# Designing an antibody Fv against a Chryseobacterium DNA-binding protein

The target, a DNA-binding protein with a PD1-like motif: MDIHLLHTSFWTAQKIESTYILSIKDNISIIAAFKDFMIRQKIHSGCISGMGLVKEARLRLHDPFSKKAIDAATKDIMEVPEISGTINHNGESAEIHLNARLTSNDTSLSGRLIDAKVYDKMEFIIHPPKTVITIFDDGDPFCN

The starting antibody Fv: VH: QVQLQESGPGLVKPSETLSLTCTVSGFSSSNNYIHWVRQAPGKGLEWLGVIDLEGTTLYNTPFTSRLTISVDTSKNQFSLKLSSVTAADTAVYYCAREVLTYFKHWGQGTLVTVSS VL: EIVLTQSPDFQSVTPKEKVTITCRASQSIRYSLHWYQQKPDQSPKLLIKHGKLLNSGIPSRFSGSGSGTDFTLTINSLEAEDAATYYCQQGNSYPVTFGQGTKLEIK

Computed backbone of the complex, before any changes:
């Protein structure tokens, strides 16, 4: 079992075989830290899950009835009981897409995370996507 | 709207096993960590251990040889067994639900007295 | 194990006055420090989470501050109903630990 400890000024990580446990430090942009992590670790695809606390969050909310996307922002400190997403290659670079549920006491916001700064700590697990092969298709990596 | 309720016998003889149940209602499908915390009369709060919905446990070091925490997800019930009890185990026992490291919901507590 | 030391152990206070309770951790717990109020024969009630975030339904006279090792709970205009025992709790590391408690009484 290979275990590697990695440190930067923005994040720390523990690599266990092909899986990473990523911790993003206080007051750091989630998207900036993730992009730095992906570049340094040469990650081109992956499945993400995580939790923690954020501030200054910006989300893209999707109304399924109108198919309109509305951006929302908050300066409040929000709990993130659930955040998940993917790393996918677009032909030129790896892109990260995160969906989050943010809560503050009885208030909740859900949507695509544009960015947020970490309050205290955010932790993520990043692992390789699965490949499923069907009779009619080549297998494509997916997360579930 | 999550509610926790402890139940069990209020009196246990020394050297026997203390057995309690925490029934949880209003449960969502997200992360749920159920902790047991006790409080001796006139004393502070003492953490005993934690269990998740898969049955994975962690116990406070002084209790590792005597404590068993378990879950029955079909009944939304969490159980605590503490073996070889003495008068020092007399306390109010609470179950509590953790959210992001704090205890958001507490049961009302049940007093267990260890006496001959 | 992280030890939390509260100060004072006991305080008798006059209504309308400001009360300050401190909690010192034996090592850094960042912001993972939570405050509870407990009245006689009741379970603990969450007041403050993550150092300074007020829990739902808690009066604004309660506030929390601090990070790292030094934390403060403040009651800015004490009311009679605030007579209780107050506990801090850290969630940074297992085992979960509590401060020894601070009892407030009304003069």
């Amino acid at each position: 079992m290979d275990i590697h400890l990695l440190h930067t000024s923005f994040w720390t990580a523990q690599k266990i075989e092909s899986t990473y446990i990523l911790s993003i430090k206080d007051n750091i942009s989630i998207i900036a830290a993730f992009k730095d992590f992906m570049i340094r670790q040469k990650i081109h695809s992956g499945c993400i899950s995580g939790m923690g606390l954020v501030k200054e969050a910006r989300l893209r909310l999707h109304d399924p009835f109108s198919k309109k996307a509305i951006d929302a922002a908050t300066k409040d400190i929000m709990e993130v009981p659930e955040i998940s997403g993917t790393i996918n290659h677009n032909g030129e670079s790896a892109e990260i897409h995160l969906n989050a549920r943010l809560t503050s006491n009885d208030t909740s916001l859900s949507g695509r995370l544009i960015d947020a700064k970490v309050y205290d700590k955010m932790e993520f697990i990043i692992h390789p996507p699965k490949t499923v092969i069907t009779i009619f298709d080549d297998g494509d990596p997916f997360c579930n | 709207q999550v509610q926790l309720q402890e139940s069990g016998p209020g009196l246990v003889k020394p050297s026997e096993t203390l057995s309690l149940t925490c029934t949880v209602s209003g449960f969502s499908s997200s992360n749920n960590y159920i902790h047991w915390v006790r409080q001796a009369p006139g004393k502070g709060l003492e953490w005993l251990g934690v269990i998740d919905l898969e049955g994975t446990t962690l116990y406070n070091t002084p209790f590792t040889s005597r404590l068993t925490i378990s879950v029955d997800t079909s009944k939304n019930q969490f159980s605590l067994k503490l073996s070889s009890v003495t008068a020092a185990d007399t306390a109010v026992y609470y179950c509590a639900r953790e959210v992001l490291t704090y205890f958001k919901h507490w049961g009302q507590g049940t007093l267990v007295t260890v006496s001959s | 194990e992280i030890v939390l030391t509260q100060s004072p152990d006991f305080q008798s206070v006059t209504p309308k006055e400001k009360v300050t309770i401190t909690c010192r951790a034996s090592q850094s717990i960042r912001y993972s420090l939570h405050w509870y109020q407990q009245k006689p024969d009741q379970s603990p009630k969450l007041l403050i989470k993550h150092g300074k975030l007020l829990n739902s339904g808690i009066p604004s006279r309660f506030s929390g501050s601090g990070s790292g090792t030094d934390f403060t709970l403040t009651i800015n205009s004490l009311e009679a109903e605030d007579a209780a025992t107050y506990y801090c709790q850290q969630g940074n590391s297992y085992p979960v630990t509590f401060g020894q408690g601070t009892k407030l009484e009304i003069k």

On the target, the site spans strand residues Met51, Gly52, Leu53, Glu79, Val80 and Lys121, and loop residues Asp26, Ile77, Pro81, Asn105, Asp106, Tyr119 and Asp120. Antibody residues are marked heavy-chain or light-chain, and all others are the target's. Numbering is sequential along each chain.

Every structure and outcome here comes from computation, with no assay behind it. Each step mutates the incumbent, the best design so far.

## Light-chain Lys49 to Arg

Light-chain Lys49, in the framework, forms a salt bridge with Glu79 and a hydrogen bond with Asn105. Is the Arg variant a poorer binder than the incumbent?

Yes, it is predicted to be poorer, and it cannot be placed confidently on the target. The charge is unchanged, so arginine's larger head may be the trouble.

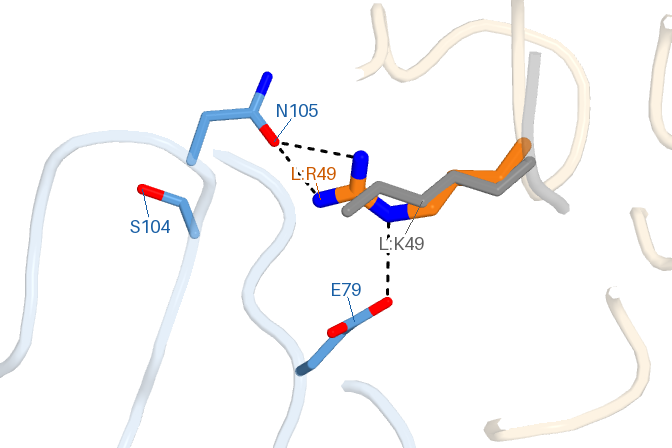
Light-chain Lys49 to Arg beside Glu79, Ser104 and Asn105, with the old side chain gray, the new one orange and target residues blue. These views use one predicted model apiece and draw its polar contacts as dashes; the description keeps to bonds found in a majority of the models.

## Light-chain Arg30 to Tyr and Ser56 to His

Light-chain Arg30, in CDR-L1, pairs with Asp120 and lies against the like-charged Lys121. Light-chain Ser56, in CDR-L2, meets Asn105 through a backbone hydrogen bond. Does this variant lose affinity?

Yes, predicted affinity falls, and no reliable pose emerges. Losing the salt bridge or crowding Asn105 could be responsible.

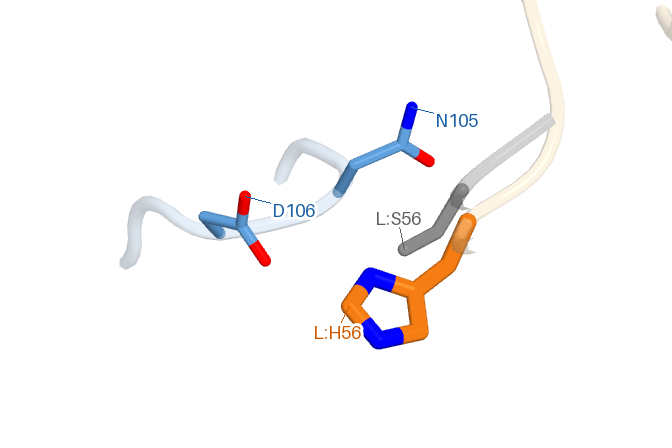
Light-chain Ser56 to His near Asn105 and Asp106.

## Light-chain Lys52 to Val

Light-chain Lys52, in CDR-L2, only grazes Ile77 and Tyr119. Would skipping the Val variant mean missing a better binder?

No, modelled binding declines and the pose is uncertain. Such faint contacts do not explain the loss.

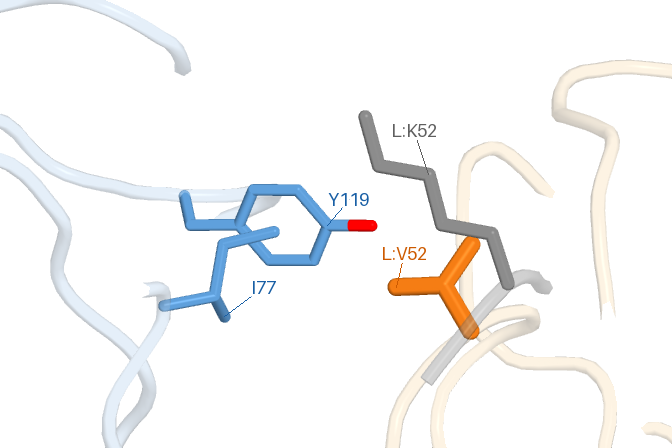
Light-chain Lys52 to Val beside Ile77 and Tyr119.

## Light-chain Leu53 to Ile and Leu54 to Ile

In CDR-L2, light-chain Leu53 rests on Ile77, and light-chain Leu54 has a backbone hydrogen bond with Asn105. Do two isoleucines make a poorer binder?

Yes, the prediction is poorer, with no dependable pose, so the starting design remains the incumbent. Branching nearer the backbone may disturb the loop at one position or the other.

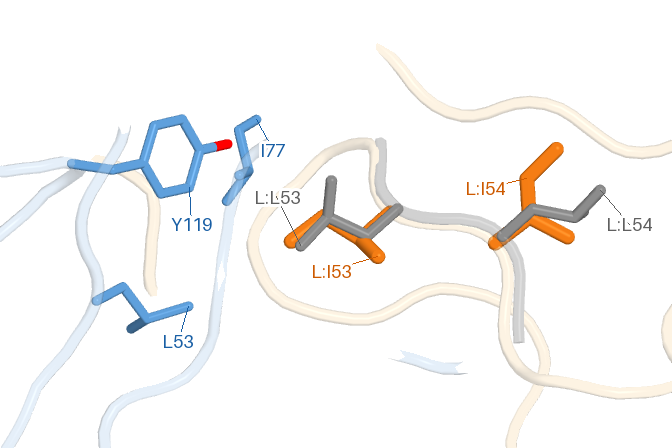
Light-chain Leu53 to Ile and Leu54 to Ile, with the target's Leu53, Ile77 and Tyr119.

## Heavy-chain Leu100 to Phe

Heavy-chain Leu100, in CDR-H3, sits against Met51 and Glu79. Does phenylalanine cost affinity?

No, predicted affinity rises, and this becomes the incumbent. The ring keeps both contacts and reaches Gly52, Val80 and Pro81, probably because a broad, flat side chain covers this largely nonpolar patch better. Meanwhile, Glu79 loses its salt bridge with light-chain Lys49 and gains a hydrogen bond with light-chain His50.

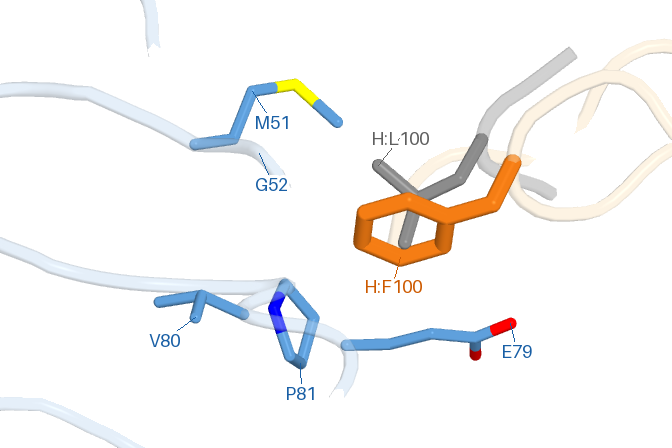
Heavy-chain Leu100 to Phe with Met51, Gly52, Glu79, Val80 and Pro81.

## Heavy-chain Phe100 to Leu and light-chain His50 to Val

Heavy-chain Phe100 covers that patch. Light-chain His50, in CDR-L2, touches the target's Leu53, bonds to Glu79 and has a backbone hydrogen bond with Tyr119. If we set this pair aside, do we overlook a better binder?

No, computed binding drops sharply, leaving no trustworthy pose. The reversion presumably surrenders the earlier gain, and valine's side chain cannot hydrogen-bond to Glu79.

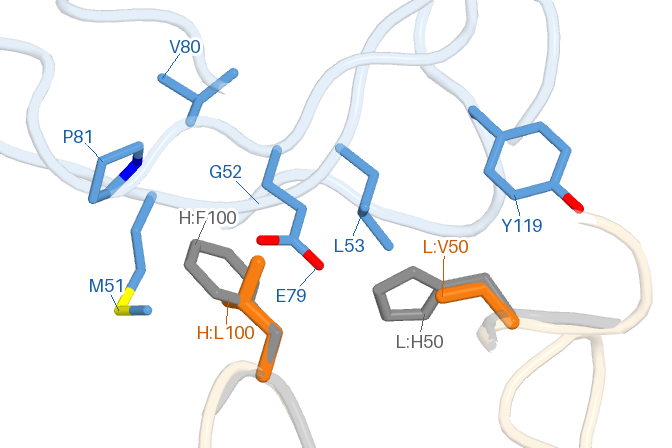
Heavy-chain Phe100 to Leu and light-chain His50 to Val, laid onto the earlier pose near the target's Met51, Leu53, Glu79 and Tyr119.

## Heavy-chain Tyr102 to Arg and light-chain Leu53 to Val

Heavy-chain Tyr102, in CDR-H3, leans on Glu79 and hydrogen-bonds to it, while light-chain Leu53 contacts Ile77. Is this variant poorer than the incumbent?

No, it is predicted to bind better, and both mutations carry forward. Arginine forms a salt bridge with Glu79, and valine still meets Ile77. The charge pair is a plausible cause, though neither mutation is tested alone.

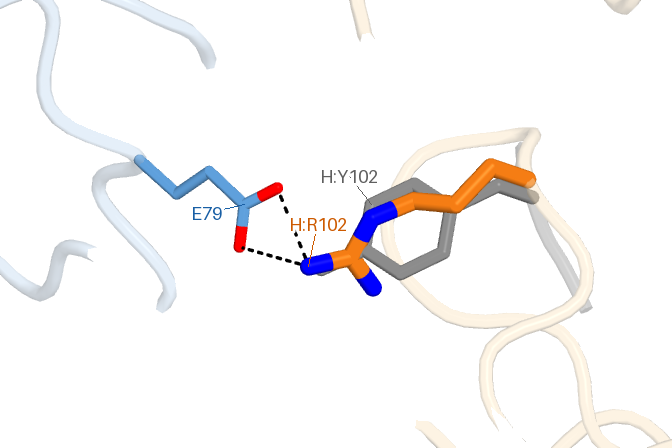
Heavy-chain Tyr102 to Arg beside Glu79.

## Light-chain Tyr31 to Lys and Gly51 to Val

Light-chain Tyr31, in CDR-L1, lies against Tyr119 and Asp120. Light-chain Gly51, in CDR-L2, has no consistent target contact. Is affinity lost when both change?

No, modelled affinity improves, giving a new incumbent. Lysine keeps the packing and adds a salt bridge with Asp26 and a backbone hydrogen bond with Asp120, while valine just brushes Tyr119. Positive charge seems suited to this acidic corner, although valine might also help by stiffening its loop.

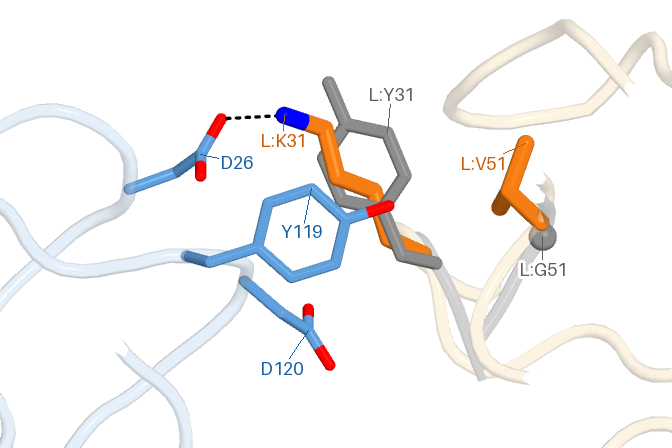
Light-chain Tyr31 to Lys and Gly51 to Val with Asp26, Tyr119 and Asp120.

## Light-chain Lys31 to Trp and Ser56 to Leu

Light-chain Lys31 now engages Asp26, Tyr119 and Asp120, and light-chain Ser56 still meets Asn105. Would discarding this pair cost us a better binder?

No, predicted binding is far weaker, and the pose is unresolved. Tryptophan cannot supply the salt bridge, and leucine may sit badly against polar Asn105.

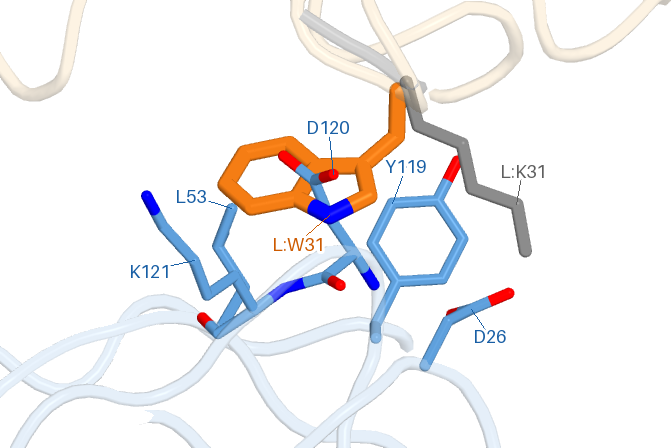
Light-chain Lys31 to Trp, laid onto the earlier pose near Asp26, Tyr119 and Asp120.

## Heavy-chain Phe100 to Lys and light-chain Lys31 to Arg

Heavy-chain Phe100 covers the patch around Met51, and light-chain Lys31 pairs with Asp26. Do these replacements give a poorer binder?

Yes, a much poorer one in the prediction, with no convincing placement. Putting a charge on the nonpolar patch is probably costly, though arginine may also fit badly near Asp26.

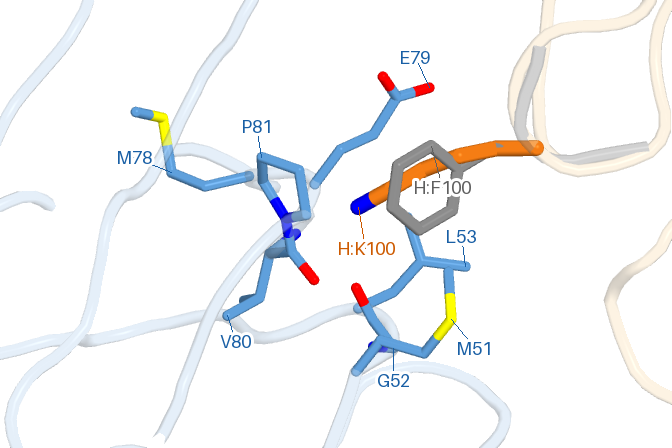
Heavy-chain Phe100 to Lys, laid onto the earlier pose near Met51, Gly52, Glu79 and Pro81.

## Light-chain Arg30 to Lys and Lys31 to Thr

These neighboring light-chain residues form salt bridges with Asp120 and Asp26, respectively. Does the variant lose affinity?

Yes, computed affinity falls steeply, and its contacts cannot be assigned reliably. Short, neutral threonine cannot replace the bridge to Asp26, and lysine may meet Asp120 less well than arginine does.

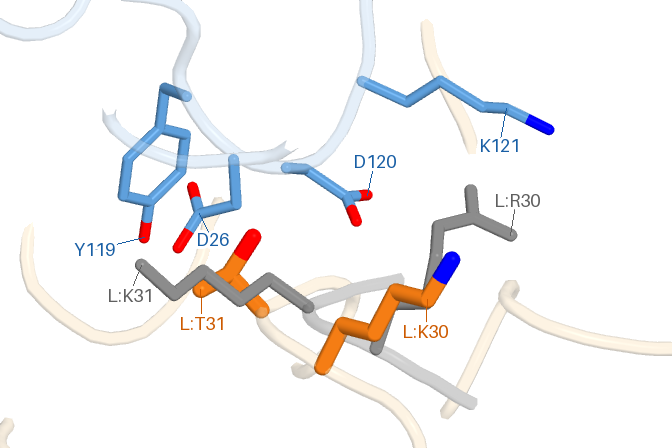
Light-chain Arg30 to Lys and Lys31 to Thr with Asp26, Tyr119, Asp120 and Lys121.

## Heavy-chain Phe100 to His and light-chain Arg30 to His

Heavy-chain Phe100 contacts the Met51 patch, and light-chain Arg30 pairs with Asp120. Would passing over two histidines mean missing a better binder?

No, expected binding is far worse, with no settled pose. Histidine is smaller and more polar than phenylalanine and, unlike arginine, mostly neutral, so both contacts may suffer.

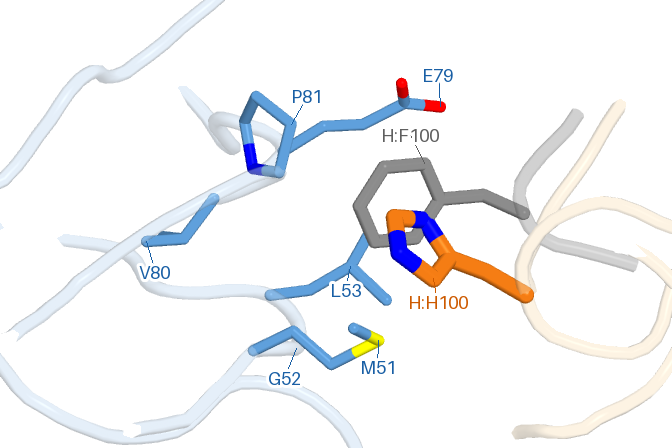
Heavy-chain Phe100 to His with Met51, Gly52, Glu79, Val80 and Pro81.

## Light-chain Lys31 to Glu and Lys52 to Met

Light-chain Lys31 sits by Asp26 and Asp120, while light-chain Lys52 now rests against Ile77. Is this variant a poorer binder?

Yes, it is predicted to be far poorer, and its placement is doubtful. The two aspartates would likely repel glutamate, though methionine's share cannot be separated.

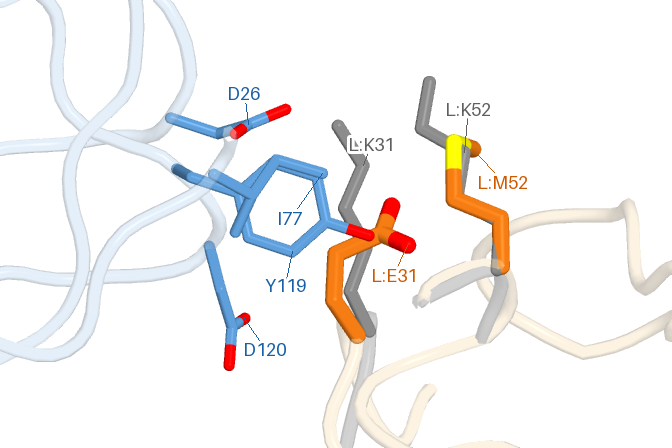
Light-chain Lys31 to Glu and Lys52 to Met, laid onto the earlier pose with Asp26, Ile77, Tyr119 and Asp120.

## Light-chain Arg30 to Ser and Asn55 to Gln

Light-chain Arg30 pairs with Asp120 but lies near positive Lys121. Light-chain Asn55, in CDR-L2, skims Asn105. Does affinity suffer?

Yes, predicted affinity declines, and the incumbent stays. Serine trades the salt bridge for a hydrogen bond with Asp120. Glutamine still only skims Asn105, and light-chain Ser56 loses its backbone hydrogen bond there. These losses may outweigh any relief from repulsion by Lys121.

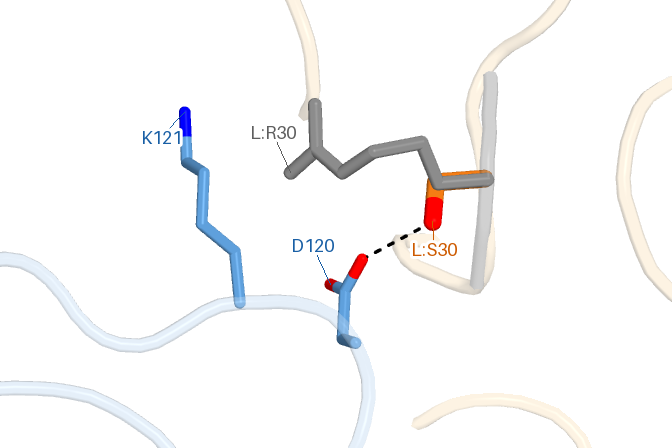
Light-chain Arg30 to Ser beside Asp120 and Lys121.

## What does this target want from a binder?

The best design overall: VH: QVQLQESGPGLVKPSETLSLTCTVSGFSSSNNYIHWVRQAPGKGLEWLGVIDLEGTTLYNTPFTSRLTISVDTSKNQFSLKLSSVTAADTAVYYCAREVFTRFKHWGQGTLVTVSS VL: EIVLTQSPDFQSVTPKEKVTITCRASQSIRKSLHWYQQKPDQSPKLLIKHVKVLNSGIPSRFSGSGSGTDFTLTINSLEAEDAATYYCQQGNSYPVTFGQGTKLEIK

It carries heavy-chain Leu100 to Phe and Tyr102 to Arg, plus light-chain Tyr31 to Lys, Gly51 to Val and Leu53 to Val. Its interface is confidently modelled, and it is predicted to bind far better than the start.

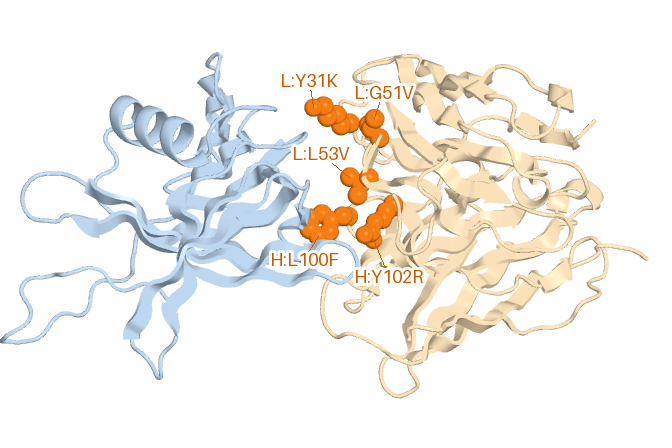
The final complex, with the target pale blue, the binder pale orange and side chains that differ from the start as orange spheres.

The predictions favor a nonpolar aromatic ring at heavy-chain position 100, over Met51, Gly52, Val80 and Pro81. This is the only gain traced to a single mutation. They also favor positive side chains facing the target's acids: heavy-chain Arg102 at Glu79, light-chain Lys31 at Asp26 and light-chain Arg30 at Asp120. That evidence comes from paired mutations, so each residue's share is uncertain.

Around these, the favored design keeps light-chain His50 bonded to Glu79, light-chain Lys52 and Val53 against Ile77, and light-chain Lys49, Leu54 and Ser56 bonded to Asn105. The predictions argue against polar or charged groups on the nonpolar patch, against removing or reversing the positive charges near the aspartates, and against assuming that a conservative swap such as light-chain Lys49 to Arg is harmless.